The target is a PucR C-terminal helix-turn-helix domain-containing protein from Streptomyces.

Target sequence: MPHTTPPIPGEGSAPATLERLLAAVPADVRAVFSARTLRPLLPEHDRTGTLLHTLETFLHHDASWSRTAAALHLHVNTVRYRIHRIEHLTGRDLTRLSHRLDLRAALLCRAGAGEGAA

Starting nanobody, numbered sequentially along the chain: EVQLVESGGGLVQPGGSLRLSCAASGFTVSDYAIAWFRQAPGKEREGVSGITRKIGFTYYADSVKGRFTISSDNAKNTVYLQMNSLRPEDTAVYYCARLVPDPDTLDDPSEVDYWGKGTLVTVSS

All structures here are models, and every effect on binding is an estimate that no experiment has checked.

With the starting nanobody as the baseline, the first design combines Y59D in CDR2 with T105L in CDR3. Y59 rests against target N77, and T105 against target T78. Predicted affinity is much lower. The model cannot place this binder reliably, so its new contacts are unknown. Losing the ring at 59 or crowding position 105 could each be responsible.

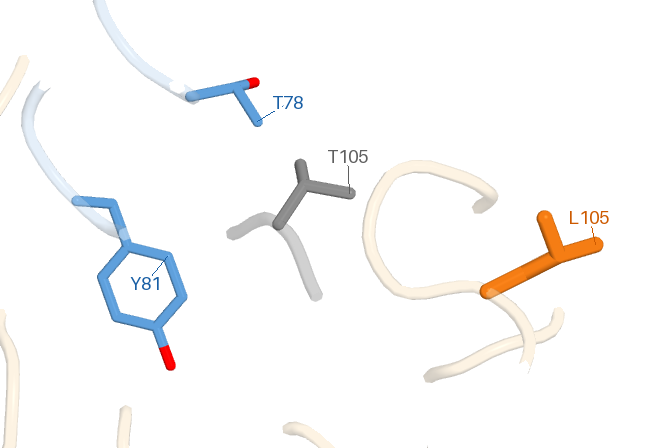
T105L overlaid on the baseline pose near target T78 and Y81, with the old side chain gray, the new one orange and target residues blue. Only one of the repeated predictions is pictured each time, with dashes for its possible hydrogen bonds; the text follows the consensus of the predictions, so the two can differ.

The next design carries F57W, T58V and L106P. In CDR2, F57 lies against target R80, Y81 and H84, while T58 grazes R80; in CDR3, L106 meets target Y81. It is predicted to bind worse, and its placement is uncertain. Tryptophan may be too large for the site, or proline may distort CDR3.

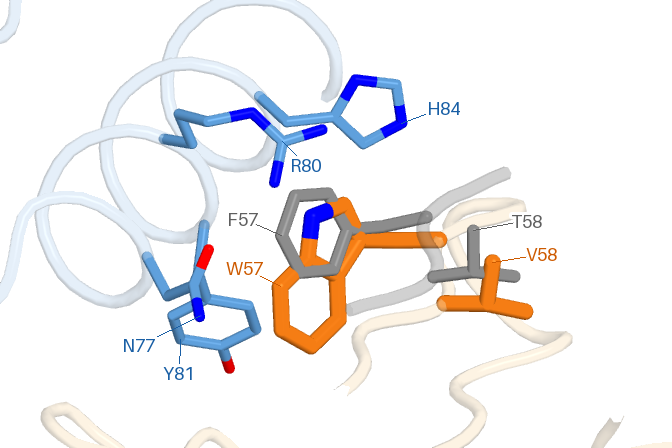
F57W and T58V beside target N77, R80, Y81 and H84.

I55Q, Y59F and D104L are tried together. I55, in CDR2, nestles among target Y81, H84, R85 and H88. Y59 contacts target N77, and the backbone of D104, in CDR3, hydrogen-bonds to target R82. Predicted affinity is essentially unchanged, and the baseline stays. Q55 retains only the histidine contacts, F59 still meets N77, and L104 keeps the backbone bond while reaching target T50. The hydroxyl at 59 and carboxylate at 104 seem dispensable, although gains and losses may cancel.

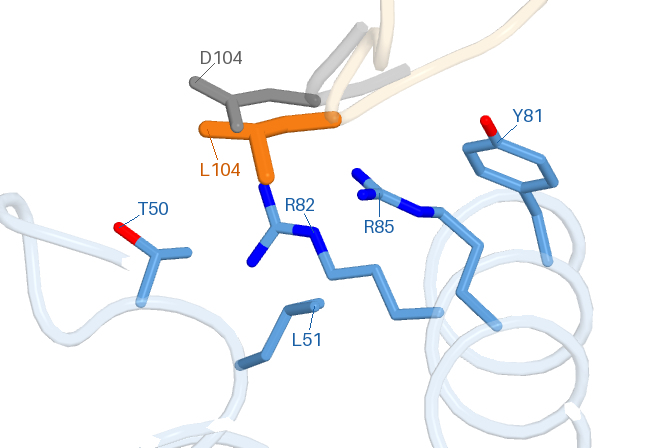
D104L with target T50, L51, Y81, R82 and R85.

Another design applies I55F, F57I and T58A to the CDR2 residues facing the target helix from R80 to H88. It is predicted to bind much worse, with no dependable binding mode. Exchanging the branched and aromatic side chains preserves their hydrophobicity, so shape may matter here as well as chemistry.

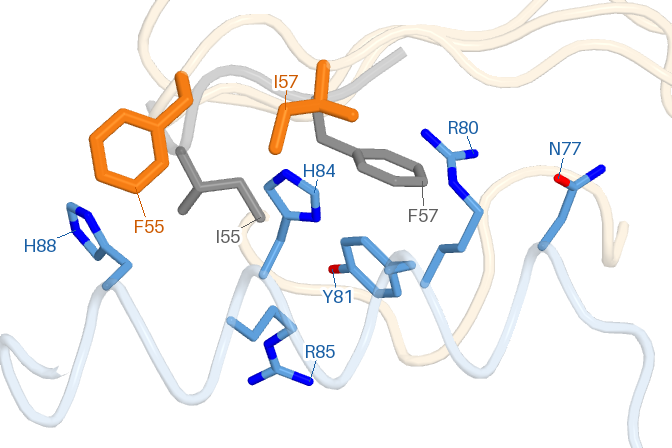
I55F and F57I overlaid on the baseline pose, with target N77, R80, Y81, H84, R85 and H88.

G56Q and F57D alter a CDR2 glycine that brushes target H84 and the neighboring ring that covers target R80, Y81 and H84. Predicted affinity is far lower, and the complex is poorly defined. Aspartate could in principle pair with R80, but it offers little of phenylalanine's broad surface. Replacing glycine may also strain the loop.

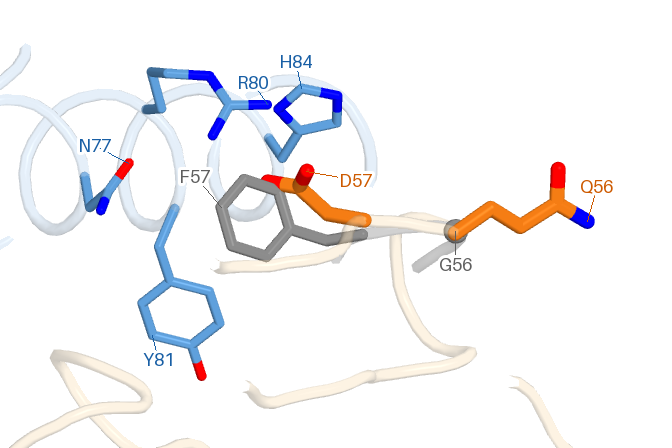
G56Q and F57D overlaid on the baseline pose, with target N77, R80, Y81 and H84.

The following design contains I55T, T58A and P103M. I55 sits against the target helix and T58 at its edge, by R80. P103, in CDR3, lies on target Y81 and makes backbone hydrogen bonds to target Y81 and R85. The design is predicted to bind far worse and has no trustworthy pose. Threonine offers less nonpolar surface than isoleucine, and removing proline may loosen the backbone that makes those bonds.

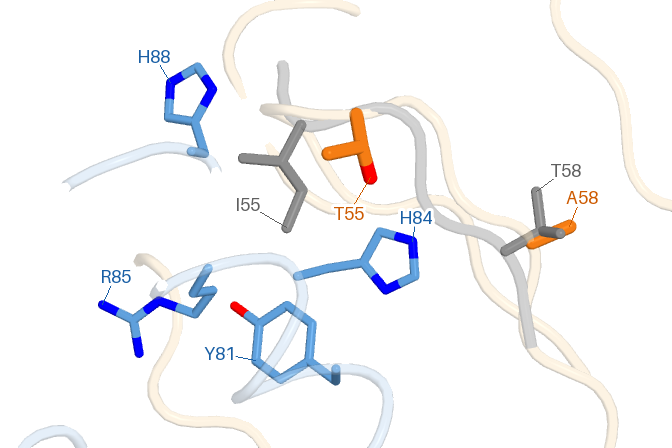
I55T and T58A overlaid on the baseline pose, with target Y81, H84, R85 and H88.

T52E, I55R and L106Y all change residues around target Y81, which T52 of CDR2 touches lightly and I55 and L106 more fully. Predicted affinity is much lower. The model settles on no clear arrangement, but charges beside the Y81 ring, including an arginine near target R85, are plausible liabilities, as is extra bulk at 106.

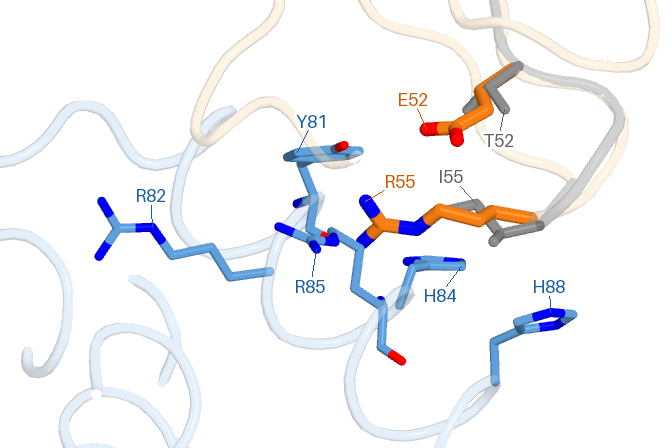
T52E and I55R overlaid on the baseline pose, with target Y81, R82, H84, R85 and H88.

Next come Y59L, P103V and T105S, replacing side chains that meet target N77, Y81 and T78, respectively. This combination is predicted to bind much worse, and its contacts cannot be assigned. It removes an aromatic ring, a backbone constraint and a methyl group at once, and any of these losses might matter.

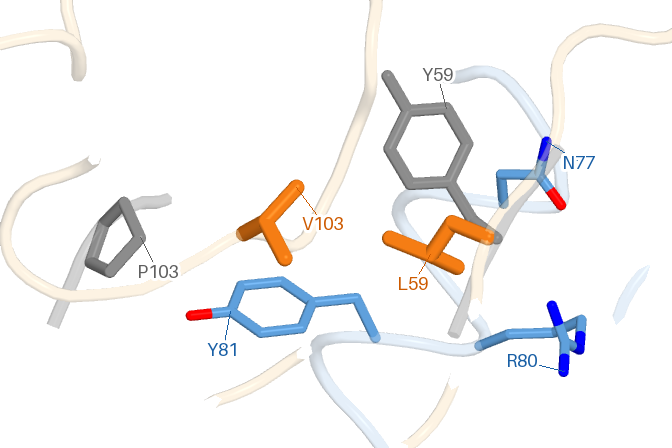
Y59L and P103V overlaid on the baseline pose, with target N77, R80 and Y81.

K54W, G56E and D107T lie at the rim. K54 and G56 of CDR2 skim target H88 and H84, and D107 of CDR3 skims target T78. Predicted affinity is far lower, with no reliable pose. Such light original contacts do not explain the drop, though a changed loop conformation might.

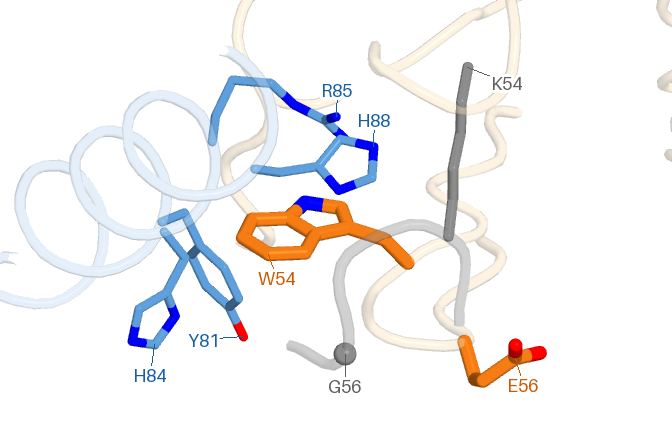
K54W and G56E near target Y81, H84, R85 and H88.

F57Y adds a hydroxyl to the ring lying on target R80, Y81 and H84, while L106I moves the branch point of a side chain touching Y81. The pair is predicted to bind worse, and its position on the target is doubtful. Both mutations are conservative, which suggests that at least one site is sensitive to small differences.

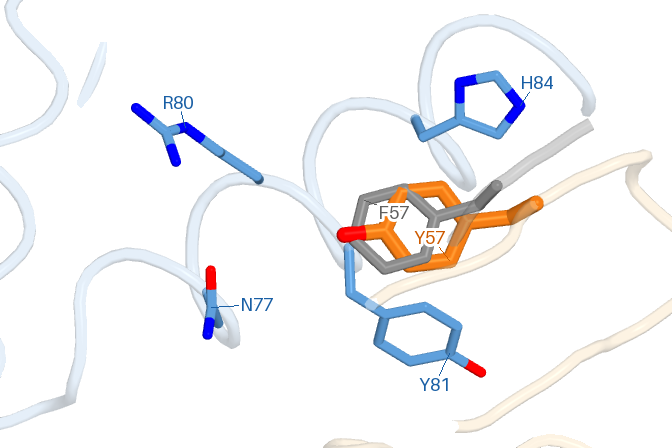
F57Y with target N77, R80, Y81 and H84.

I55M and P103Y replace two residues that share target Y81 and R85 as partners. Predicted affinity is much lower, and no convincing complex emerges. As in the other designs lacking P103, lost loop rigidity is a possible cause, but methionine's contribution cannot be separated.

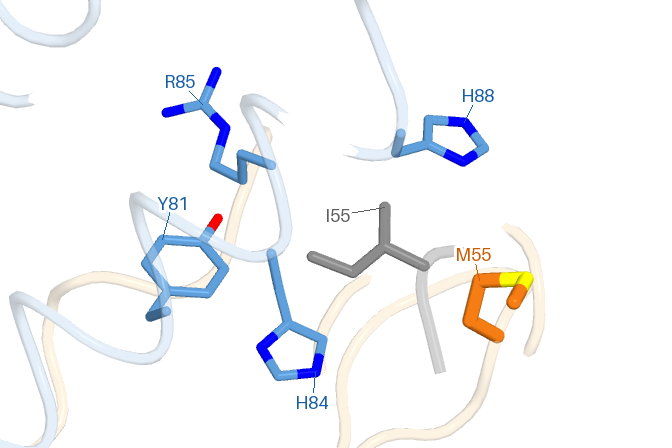
I55M overlaid on the baseline pose, with target Y81, H84, R85 and H88.

The next mutations are T52F, K54E and D102R. All replace marginal contacts: T52 with target Y81, K54 with target H88, and D102, in CDR3, with target Y81 and R85. This design is predicted to bind better and becomes the baseline. F52 now sits against Y81, and the backbone of binder T58 gains a hydrogen bond to target R80. E54 still only brushes H88, and R102 lightly touches target H45 and R85. Added aromatic contact with Y81 is a plausible explanation, though no mutation is tested alone.

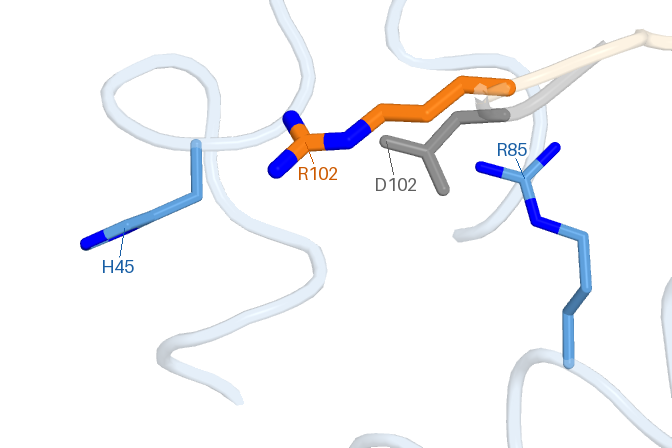
D102R near target H45 and R85.

On this baseline, P103R is paired with T105L. The P103 backbone bonds to target Y81 and R85, while T105 both contacts and hydrogen-bonds to target T78. Predicted affinity is far lower, and the binder's placement is unresolved. Arginine removes proline's constraint and brings positive charge toward R85, while leucine may again fit poorly at 105.

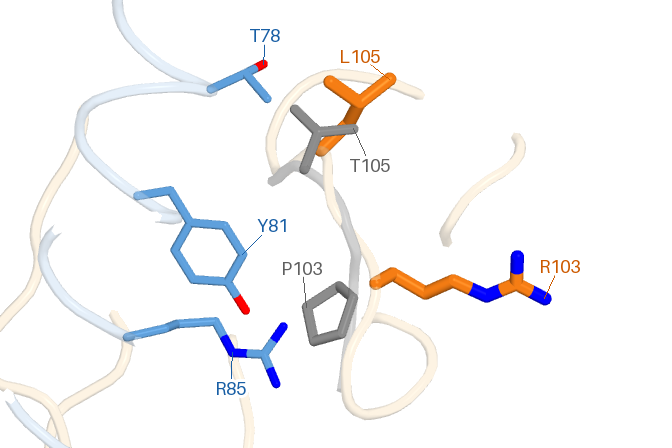
P103R and T105L with target T78, Y81 and R85.

Y32S changes a CDR1 residue with no consistent target contact, and the accompanying T105V removes the hydroxyl from the threonine bonded to target T78. Predicted affinity is higher, and both mutations enter the baseline. S32 also lacks a steady partner, and V105 only grazes target L74, T78 and R82. Elsewhere, the I55 backbone gains a hydrogen bond to target H84, R102 reaches target L89, and L106 reaches target N77, while T58 loses its bond to target R80. Valine keeps threonine's branched shape and may let the loops settle more closely, but an indirect effect of S32 is also possible.

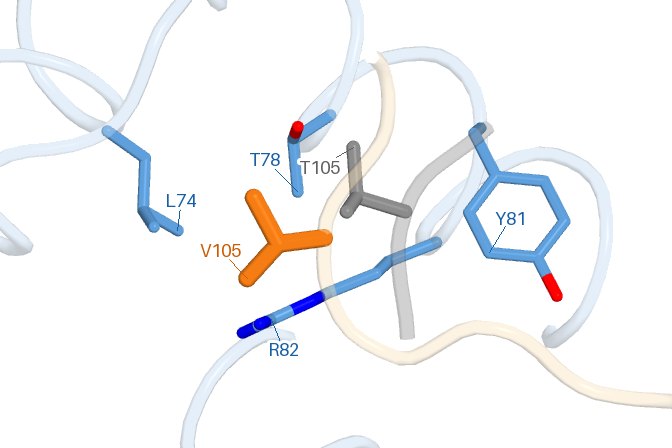
T105V with target L74, T78, Y81 and R82.

E54G, R102K and L106K follow. E54 skims target H88, and R102 lies along target R85 and L89 despite sharing a charge with R85. L106 contacts target N77, T78 and Y81, with a backbone bond to T78. The design is predicted to bind far worse and yields no credible pose. Placing a charge at the well-surrounded position 106 may be costly, and lysine at 102 lacks arginine's flat guanidinium group.

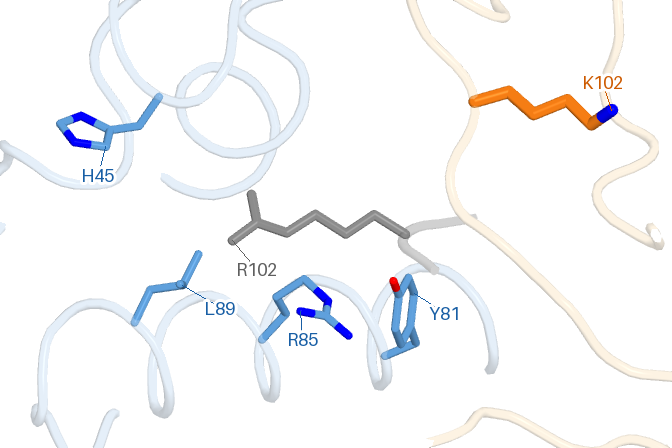
R102K overlaid on the baseline pose, with target H45, Y81, R85 and L89.

Another design brings together F52H, R102D and D108P. F52 rests on target Y81, R102 on target R85 and L89, and D108 of CDR3 has no regular partner. Predicted affinity is much lower. D102 forms a salt bridge with R85 and E54 meets target H88 more fully, but H52 hardly reaches Y81 and P108 has no steady contact. The backbone bonds from I55 to target H84 and from P103 to Y81 disappear, as does the L106 contact with target N77. An attractive charge pair apparently cannot offset a looser fit across both loops.

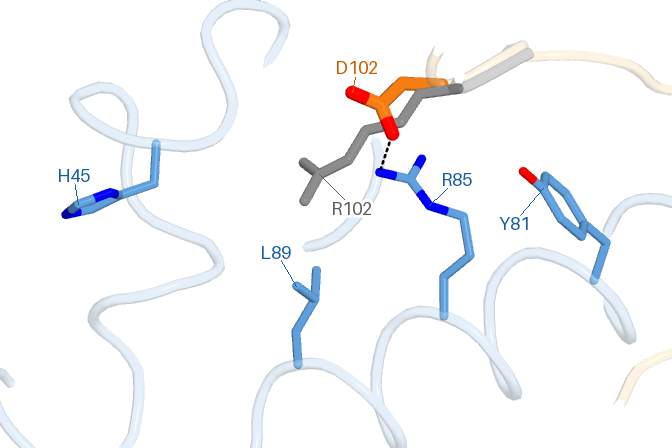
R102D with target H45, Y81, R85 and L89.

F57L and V105A shrink the residue covering target R80, Y81 and H84 and the one grazing target L74, T78 and R82. This design is predicted to bind much worse, with no well-defined pose. Lost surface at either position could explain it, consistent with the other designs that remove the ring at 57 or make 105 smaller.

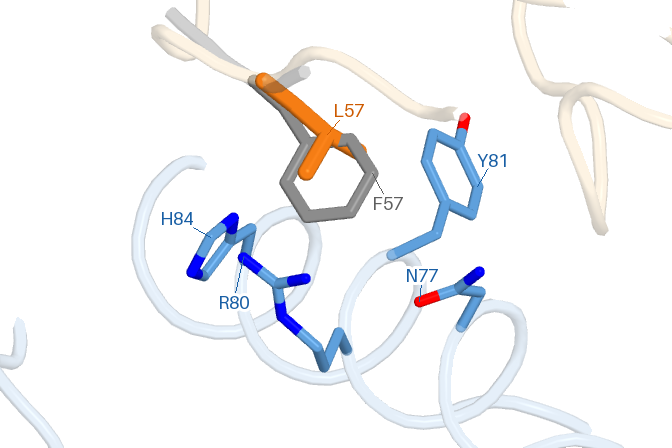
F57L with target N77, R80, Y81 and H84.

The best design overall carries Y32S, T52F, K54E, D102R and T105V. It is predicted to bind far better than the starting nanobody, although confidence in its modeled interface is only moderate.

Its sequence is: EVQLVESGGGLVQPGGSLRLSCAASGFTVSDSAIAWFRQAPGKEREGVSGIFREIGFTYYADSVKGRFTISSDNAKNTVYLQMNSLRPEDTAVYYCARLVPRPDVLDDPSEVDYWGKGTLVTVSS

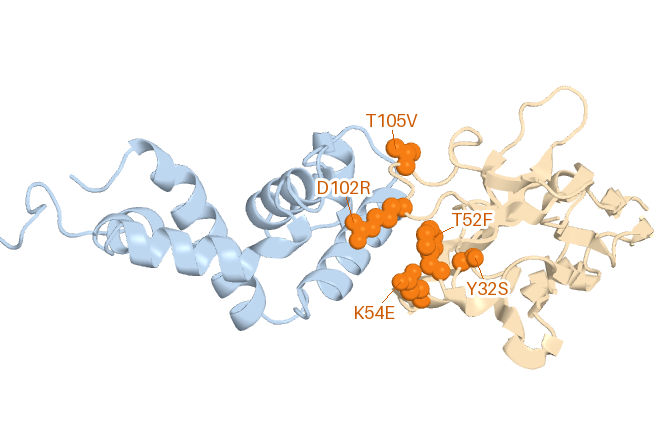
The whole final complex, with the target pale blue, the binder pale orange and side chains that differ from the start shown as orange spheres.

The predictions favor a binder that surrounds target Y81 with closely fitting nonpolar side chains: phenylalanine at 52 and 57, isoleucine at 55, proline at 103 and leucine at 106. I55 and F57 extend this contact along the target helix, and an aromatic residue at 59, tyrosine or phenylalanine, meets target N77. Backbone hydrogen bonds from binder I55, Y60, P103, D104 and L106 to target H84, N77, Y81, R82 and T78, respectively, make loop shape look important too. At 105 the models favor a small, beta-branched residue, with valine in the best design. At 102 they accommodate arginine reaching target L89, despite the nearby R85.

The predictions argue against replacing F57, P103 or L106, even conservatively, against losing G56, and against leucine, serine or alanine at 105. Charges at 55, 57, 59 and 106 also appear only in designs predicted to bind worse. Because every design combines mutations, these preferences remain inferences, but together they suggest that this target rewards a close fit around Y81 more than simple charge pairing with its arginines.